A minibinder against a Microbacterium SGNH/GDSL hydrolase

The surface that the starting binder covered was mainly a stretch of loop and the beginning of the helix after it, where charged and polar side chains mingled with greasier ones. It belonged to an SGNH/GDSL hydrolase family protein from an unclassified Microbacterium, and the binder was a helical miniprotein of 65 residues. All the structures and effects described here came from computation, and none from experiment.

The target had this sequence: MASAVALTRPTEPPGCDDIRAYQERYGEVERLGSGSVPITVLGDSYSAGDTLDDRGTRWTDVLVEIAPDAHVILDAVPFTGYANRGACGPNSFVDRIDRAADGAQTLVLQGGLNDVFADADTLEVAVGEVFDAAAAADDVVVLGPLDVPGRDGESAVDGALEAAARAHGFTYVSALDWDLPLASDGVHPTRHGDRRYAELVRDVLLEHGVL

The binder started as: MKTVKELLEIALEEVPGGSPSSITDYAWEELVDQVVENGIDVSWKELSEDFHKQAEEFMKEKKMI

Co-folded model of the target and the binder:
């Protein structure tokens, strides 16, 4: 019989104790895979995989499986974004970008869904600060948010990220049209959704010469 | 392939004492597995909407909501 805890994930954002427990268990940075091509990922719960029954099915783990030439340097904190400091702040992308971009070859910024609650000016400032610092990386790929039924406002965040990426000369990838299976919370992918997400990201990285 | 109702009945047995949301999540994951394993091309947004309507009706019928 499967554990009832393992079959359910709360739809509410994680609290500070949850974030602290996550960071105590996994650290600030994880290293995945063993390939020669380093890819740094700065991300949120999608990259962290904290809502999956089996964390090893997260897209960041799948990526190194399906693209074995890569390894991932992962800086992921659930419920964070460009401006969103998370439940146990300060853990926003603004707070973490210097660590993530330092010495990075390819930097993938995976976020924005947790910023749908920020007003436009706050988001613009935060994105500008993150992208200014991200320029320390050799190459920057910005992944926009999915369009998910559990949130509103993704289109505005997508537009802000695209405009800032264009202004900085970064690669922008809109994920608004990405159709993949989401968990019943209507926000986070299922394990199959994470595999599809990894395939889409791999294809982007191949198309843009990273892989 | 099992129907949505059949998957919900199975989930009710497999998640004993489970909440309506946990039973629904179990059945949804099983439906997604079936679609993927059988190579069925779907709109995931449309499938999810249809599934969750049926899950809500199922839970009302079982007097769990």
């Amino acid at each position: 019989m499967a554990s009832a805890v393992a079959l359910t994930r709360p739809t509410e954002p994680p609290g500070c104790d949850d974030i602290r427990a996550y960071q105590e268990r996994y650290g600030e940075v994880e290293r995945l895979g063993s390939g020669s091509v380093p890819i740094t990922v700065l991300g949120d719960s999608y990259s962290a995989g904290d809502t999956l029954d089996d964390r090893g099915t997260r897209w960041t783990d799948v990526l190194v499986e399906i693209a074995p030439d890569a390894h991932v340097i992962l800086d992921a904190v659930p419920f964070t974004g460009y401006a969103n400091r998370g439940a146990c702040g300060p853990n926003s992308f603004v707070d973490r970008i210097d660590r993530a971009a330092d010495g990075a070859q390819t930097l993938v910024l995976q976020g924005g869904l947790n910023d749908v609650f920020a007003d436009a000016d706050t988001l613009e400032v935060a994105v500008g600060e993150v992208f200014d610092a991200a320029a320390a990386a050799d190459d920057v790929v910005v992944l926009g948010p999915l369009d998910v039924p559990g949130r509103d406002g993704e289109s505005a965040v997508d537009g802000a990220l695209e405009a800032a990426a264009r202004a900085h000369g970064f690669t922008y990838v809109s994920a608004l049209d990405w159709d993949l299976p989401l968990a019943s919370d209507g926000v986070h992918p299922t394990r199959h959704g994470d595999r599809r997400y990894a395939e889409l990201v791999r294809d982007v990285l191949l198309e843009h010469g990273v892989l | 392939m099992k129907t949505v109702k059949e998957l919900l009945e199975i989930a009710l047995e497999e998640v004993p004492g489970g909440s309506p949301s946990s039973i629904t999540d179990y059945a949804w994951e099983e439906l997604v597995d079936q679609v993927v394993e059988n190579g069925i091309d779907v709109s995931w947004k449309e499938l999810s909407e249809d599934f969750h309507k049926q899950a809500e009706e199922f839970m009302k019928e079982k007097k769990m909501i």

The binder's second helix made much of the contact. Its Asp25 hydrogen-bonded to the target's Ser184, and its Trp28 to the backbone of the target's Leu182. Its Glu29 rested on the target's Thr190, while its Val32 and Val36 lay against the target's His192, with Val32 also reaching Pro181. Its Asp33 formed a salt bridge with the target's Arg191 and a hydrogen bond with His192.

From the binder's third helix, Trp44 lay across the target's Asp179, Leu180 and Pro181, Lys45 paired with the target's Asp147, and His52 hydrogen-bonded to the target's Ser184. Each variant was built on the current lead, meaning the best design up to that point, and compared with it.

In terms of predicted binding, valine 15 to phenylalanine with valine 32 to asparagine put the binder on par with the current lead, the starting design. The binder's position 15, in a loop, made no lasting contact either way. At position 32, asparagine kept the contact with the target's His192, gave up Pro181 and hydrogen-bonded to Thr190, while the binder's Glu29 gained a salt bridge with the target's Arg191. Polar gains may have offset a lost hydrophobic contact. Neither substitution was kept.

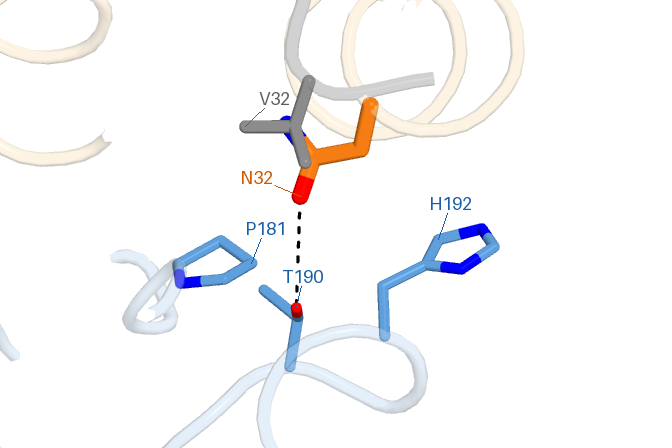
Valine 32 to asparagine beside the target's Pro181, Thr190 and His192, with the old side chain in gray, the new one in orange and target residues in blue. These views use one predicted model apiece and draw its polar contacts as dashes; a bond that most other predictions lack is treated as absent in the text.

Introducing serine 22 to glutamate and tryptophan 44 to threonine sharply decreased the predicted affinity. The variant could not be placed reliably on the target. The binder's Ser22 had made no regular contact, whereas its Trp44 had covered the target's Asp179, Leu180 and Pro181. A small threonine could hardly replace that broad ring, which made it the likelier cause, although the pairing left this open.

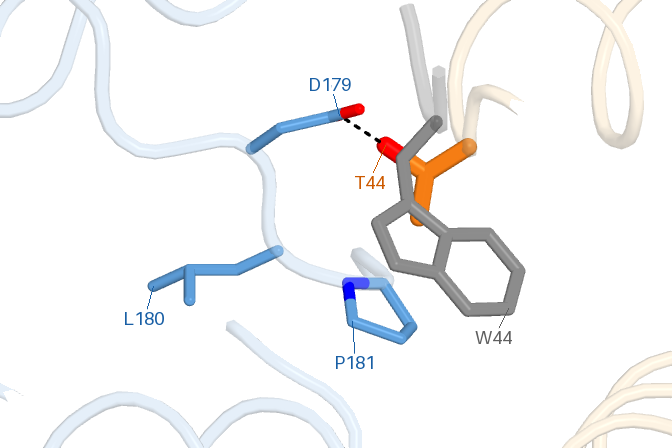
Tryptophan 44 to threonine, with the target's Asp179, Leu180 and Pro181.

The next variant carried valine 15 to isoleucine and tryptophan 44 to lysine, and its modelled binding was greatly diminished. Again no trustworthy complex emerged. The binder's Val15 had been off the interface, so suspicion fell on its position 44. Lysine might have seemed a partner for the target's Asp179, but a thin, flexible chain offers little of the flat surface that had lain on Leu180 and Pro181.

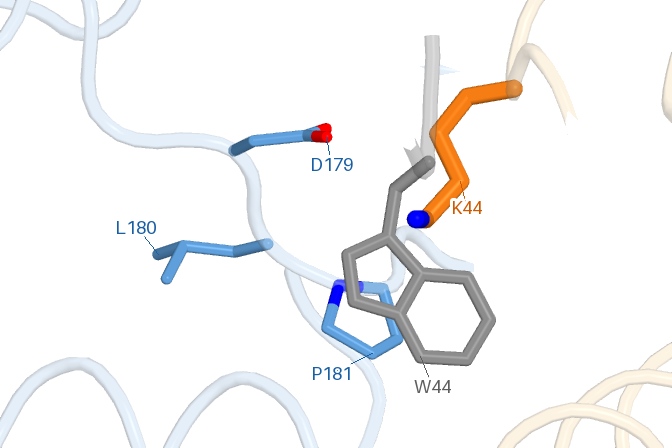
Tryptophan 44 to lysine, shown against the target's Asp179, Leu180 and Pro181.

With proline 16 to threonine in place, the target was predicted to be engaged about as well as by the current lead. Neither side chain at this binder loop position held a contact with the target. The salt bridge between the binder's Lys45 and the target's Asp147 disappeared at no evident cost, suggesting that it contributed little. The lead stayed as it was.

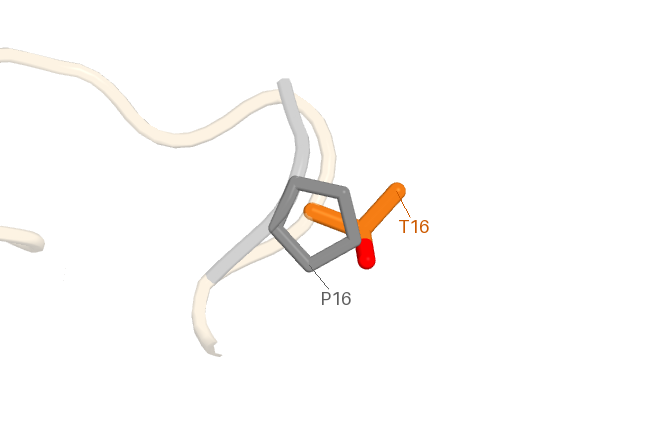
Proline 16 to threonine, with the old binder laid onto the new pose and no target residue near enough to be drawn.

For binding the target, tryptophan 28 to tyrosine with tryptophan 44 to histidine was computed to be far inferior to the current lead. The binding arrangement became uncertain. The binder's Trp28 had hydrogen-bonded to the backbone of the target's Leu182, and a tyrosine hydroxyl would not sit where the indole nitrogen had. Histidine offered a much smaller ring to the patch around the target's Pro181. Either change could have been responsible.

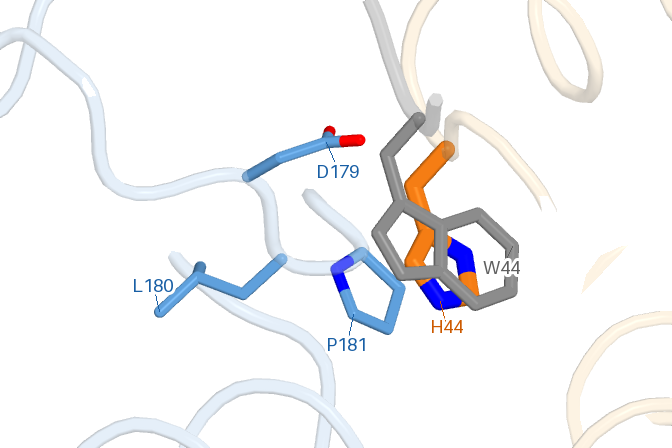
Tryptophan 44 to histidine near the target's Asp179, Leu180 and Pro181.

Bringing in glutamate 14 to tyrosine and tryptophan 44 to leucine lowered the expected affinity a great deal. No dependable placement was found. The binder's Glu14, on its first helix, had held no target contact, so the question was whether leucine, hydrophobic though it is, could stand in for the ring at position 44.

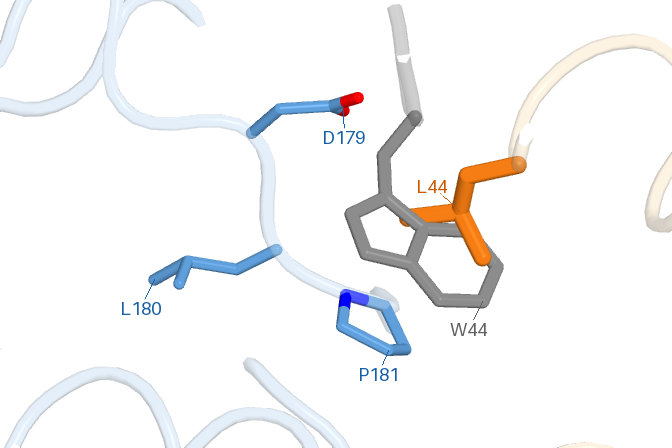
Tryptophan 44 to leucine, from the paired variant, with the target's Asp179, Leu180 and Pro181.

Tryptophan 44 to leucine was then tried alone, and predicted binding was again severely diminished. This substitution was enough by itself to leave the complex without a credible arrangement. Hydrophobicity apparently did not suffice, and the target's Asp179, Leu180 and Pro181 seemed to need a large, flat partner.

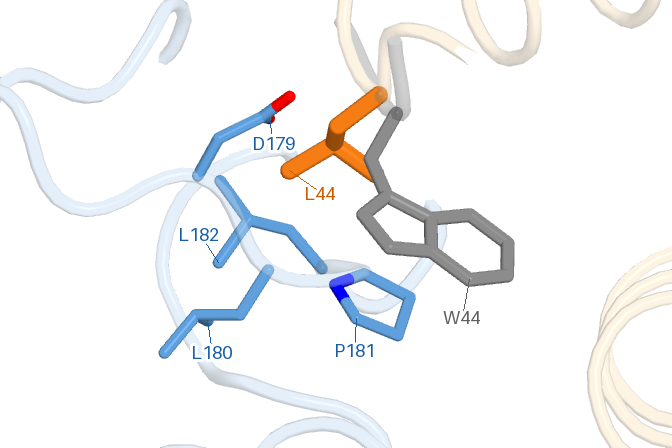
Tryptophan 44 to leucine alone, laid onto the earlier design's pose, with the target's Asp179, Leu180, Pro181 and Leu182.

With glutamate 29 to tryptophan, the modelled binder engaged the target far worse than the current lead did. Its position on the target was no longer well defined. The binder's Glu29 had rested on the target's Thr190, close to the positively charged Arg191. A rigid double ring may have been too bulky there, and it also removed a suitable negative charge.

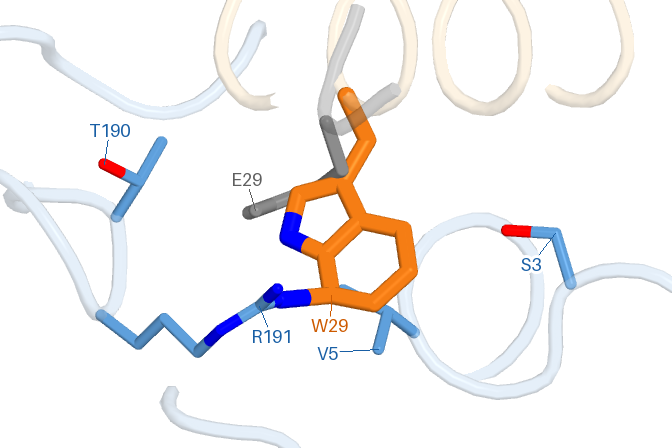
Glutamate 29 to tryptophan, with the target's Ser3, Val5, Thr190 and Arg191.

In terms of binding, histidine 52 to tryptophan was predicted to make the binder superior to the current lead. On the binder's third helix, histidine had hydrogen-bonded to the target's Ser184. Tryptophan leaned on that serine instead and also reached Ala4 and Leu7, near the target's N-terminus. The binder's Ser21 now met the target's Leu7 and Arg9, and its Asp25 met Arg9. The larger ring presumably gave this segment a hydrophobic surface to settle on, widening the interface. This variant became the lead.

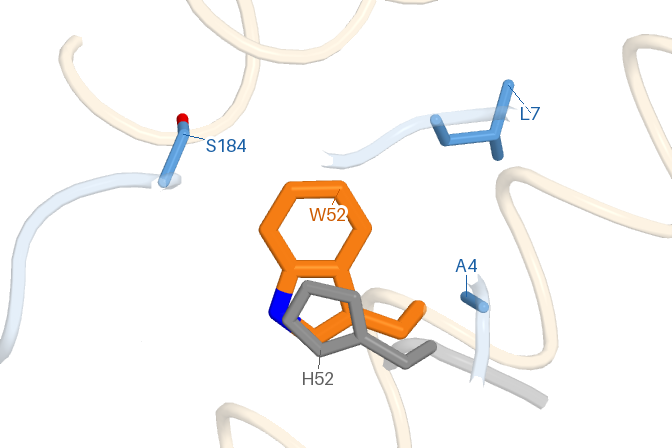
Histidine 52 to tryptophan, with the target's Ala4, Leu7 and Ser184.

Introducing valine 36 to isoleucine decreased the computed affinity. Both side chains lay against the target's His192 from the binder's second helix, so the contacts did not explain the drop. Perhaps the extra carbon simply had no room. Valine was retained.

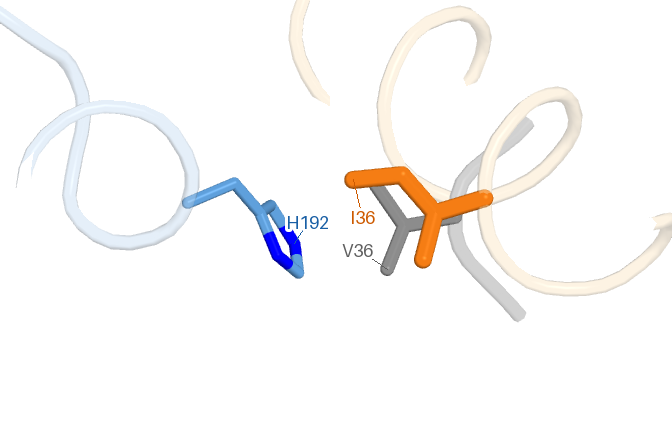
Valine 36 to isoleucine next to the target's His192.

A variant followed with aspartate 25 to tyrosine and lysine 45 to threonine, and its predicted binding was strongly diminished. In the lead, the binder's Asp25 formed a salt bridge with the target's Arg9 and a hydrogen bond with Ser184. Tyrosine lost both and lay on the target's Ala183 and Ser184 instead. The binder's Thr45 kept the lysine's backbone hydrogen bond to the target's Asp179 and added a further hydrogen bond to it. That made the tyrosine the more plausible culprit, though it was never tested alone.

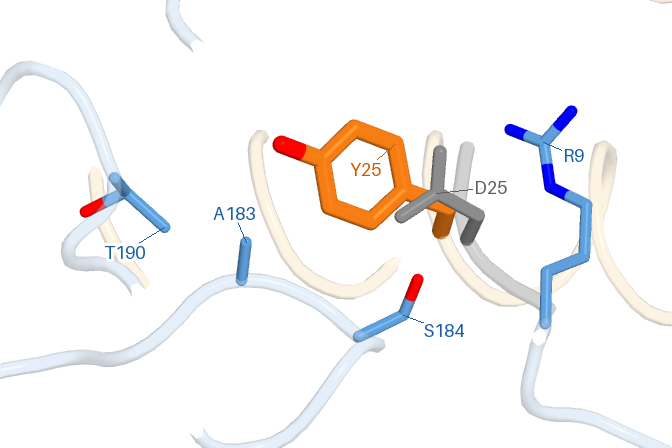
Aspartate 25 to tyrosine, with the target's Arg9, Ala183, Ser184 and Thr190.

With aspartate 25 to serine and serine 43 to lysine in place, the target was predicted to be engaged better than by the current lead. The binder's Ser25 gave up the salt bridge but still touched the target's Arg9 and hydrogen-bonded to Ser184, so a small polar side chain may have mattered more than charge. At the binder's loop position 43, lysine only grazed the target's Asp179, as serine had, though their opposite charges might have helped at a distance. The credit could not be divided, and both substitutions were carried into the new lead.

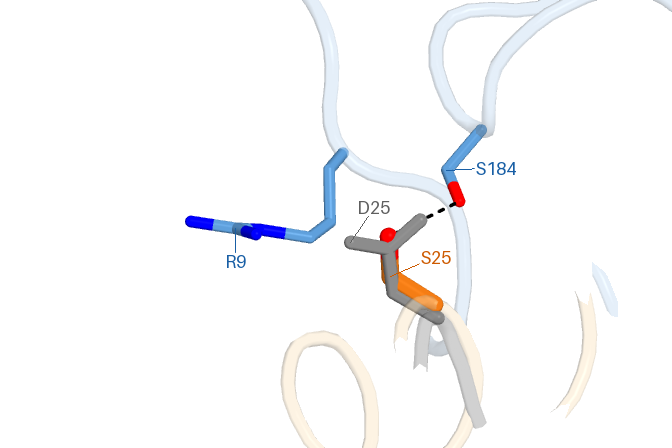
Aspartate 25 to serine, with the target's Arg9 and Ser184.

As a partner for the target, the binder with glutamate 29 to phenylalanine and lysine 43 to valine was modelled as far inferior to the current lead. It found no convincing placement. The binder's Lys43 had only brushed the target's Asp179, while its Glu29 had sat on the target's Thr190. The result echoed the earlier tryptophan at position 29 and suggested that aromatic rings suited this spot poorly, although the valine may have contributed.

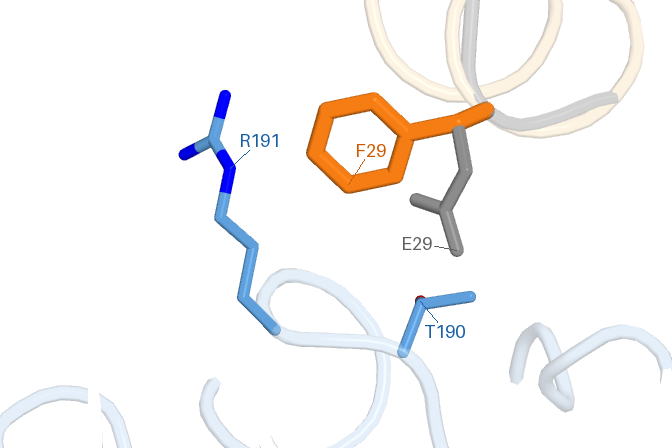
Glutamate 29 to phenylalanine, laid onto the earlier design's pose, with the target's Thr190 and Arg191.

Substituting tryptophan 44 to tyrosine reduced the predicted affinity. Unlike the earlier replacements, however, tyrosine kept the complex in place, with the same backbone hydrogen bond to the target's Asp179 and the same contacts with Asp179, Leu180 and Pro181. A sizeable aromatic ring seemed able to hold this patch, with tryptophan presumably covering it more fully.

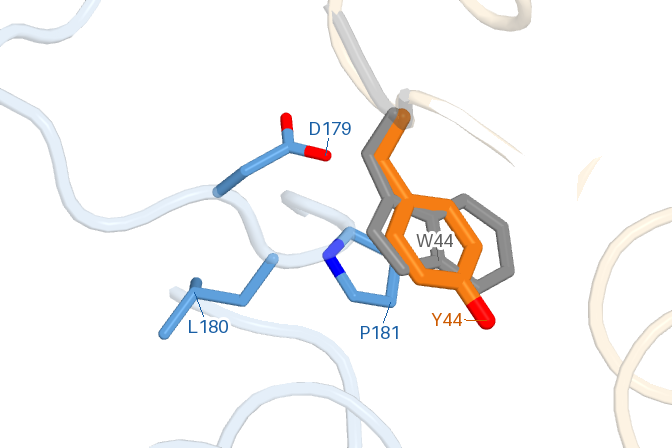
Tryptophan 44 to tyrosine over the target's Asp179, Leu180 and Pro181.

Another variant had proline 20 to tryptophan, and its expected binding was diminished. At the start of the binder's second helix, proline had scarcely reached the target's Leu7. Tryptophan made real contact, but the binder's Ser21, Thr24 and Met59 all lost their hold on that leucine. The ring seemed to have displaced Leu7 from a better resting place.

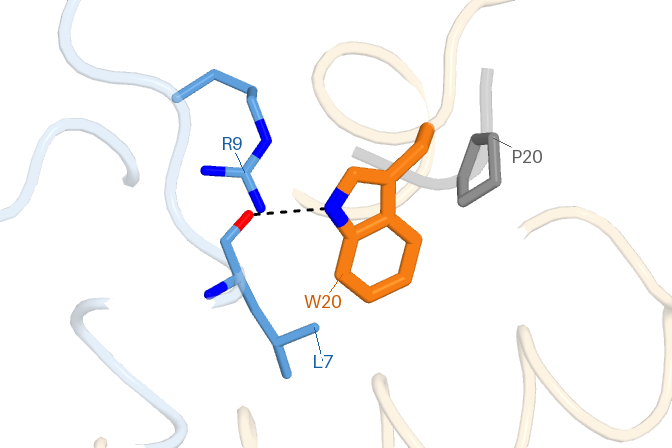
Proline 20 to tryptophan, with the target's Leu7 and Arg9.

With valine 42 to leucine and lysine 43 to tryptophan, the target was engaged far worse in the prediction than by the current lead. The binder's Leu42 only skimmed the target's Asp179, like the valine before it, while its Trp43 pressed against that aspartate more than lysine had. The contacts offered no clear reason for so large a loss. Covering an acid with a hydrophobic ring, or disturbing the binder's loop just before Trp44, were both possibilities.

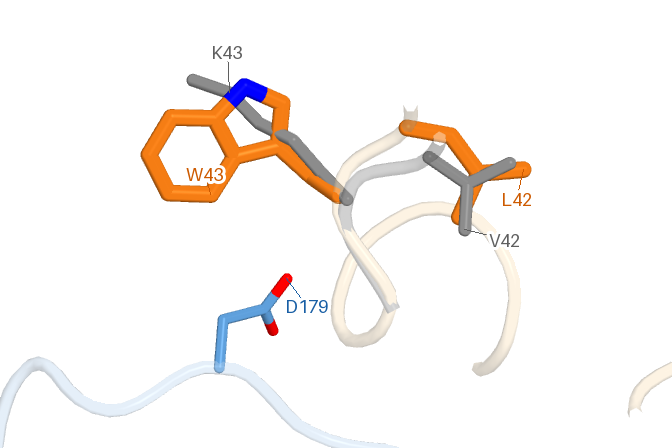
Valine 42 to leucine and lysine 43 to tryptophan beside the target's Asp179.

In terms of predicted binding, methionine 59 to leucine with lysine 60 to arginine left the binder level with the current lead. On the binder's third helix, leucine lay against the target's Leu7 as methionine had, and arginine just brushed the target's Val5, where lysine had made no lasting contact. The binder's Thr24 gained a hydrogen bond to the backbone of Leu7 and its Trp52 reached the target's Thr8, but its Ser21 lost Leu7. These shifts apparently balanced out, and neither substitution was kept.

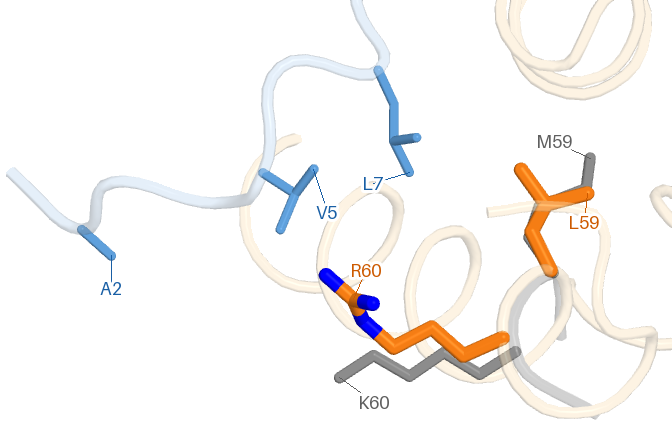
Methionine 59 to leucine and lysine 60 to arginine, with the target's Ala2, Val5 and Leu7.

The best design overall therefore carried histidine 52 to tryptophan, aspartate 25 to serine and serine 43 to lysine. It was predicted to bind far better than the starting design, with a confidently modelled interface.

Its sequence was: MKTVKELLEIALEEVPGGSPSSITSYAWEELVDQVVENGIDVKWKELSEDFWKQAEEFMKEKKMI

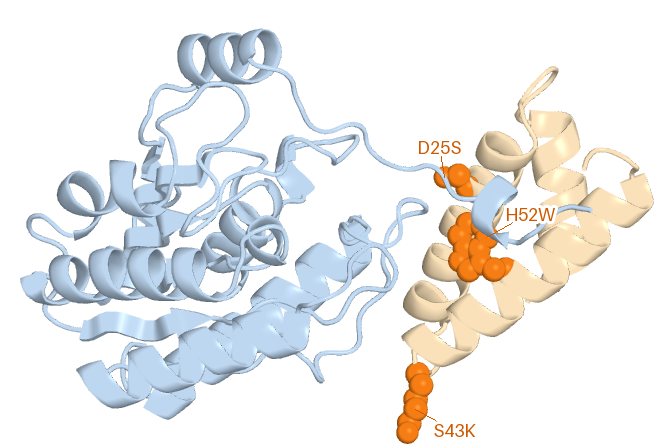
The whole final complex, with the target in pale blue, the binder in pale orange and the side chains that differ from the start as orange spheres.

Taken together, the predictions favored a tryptophan at binder position 44 over the target's Asp179, Leu180 and Pro181, and another at position 52, joining the target's Ser184 to Leu7. They favored leaving that leucine among the binder's Ser21, Thr24, Met59 and Ile65, with leucine apparently acceptable at position 59. At binder position 25 they leaned toward a small hydrogen-bonding side chain for the target's Ser184, with serine improving the design in company with Lys43.

Along the binder's second helix, the favored design kept Trp28 for the backbone of the target's Leu182, Glu29 on the target's Thr190, and compact valines at 32 and 36 against the target's His192, although asparagine seemed tolerable at 32. It also kept Asp33, never varied, for the target's Arg191 and His192. The predictions argued against smaller or non-aromatic side chains at binder position 44, aromatic rings at 29 and added bulk at 20 or 36, and, less certainly because those substitutions came in pairs, against large rings at 25 and 43.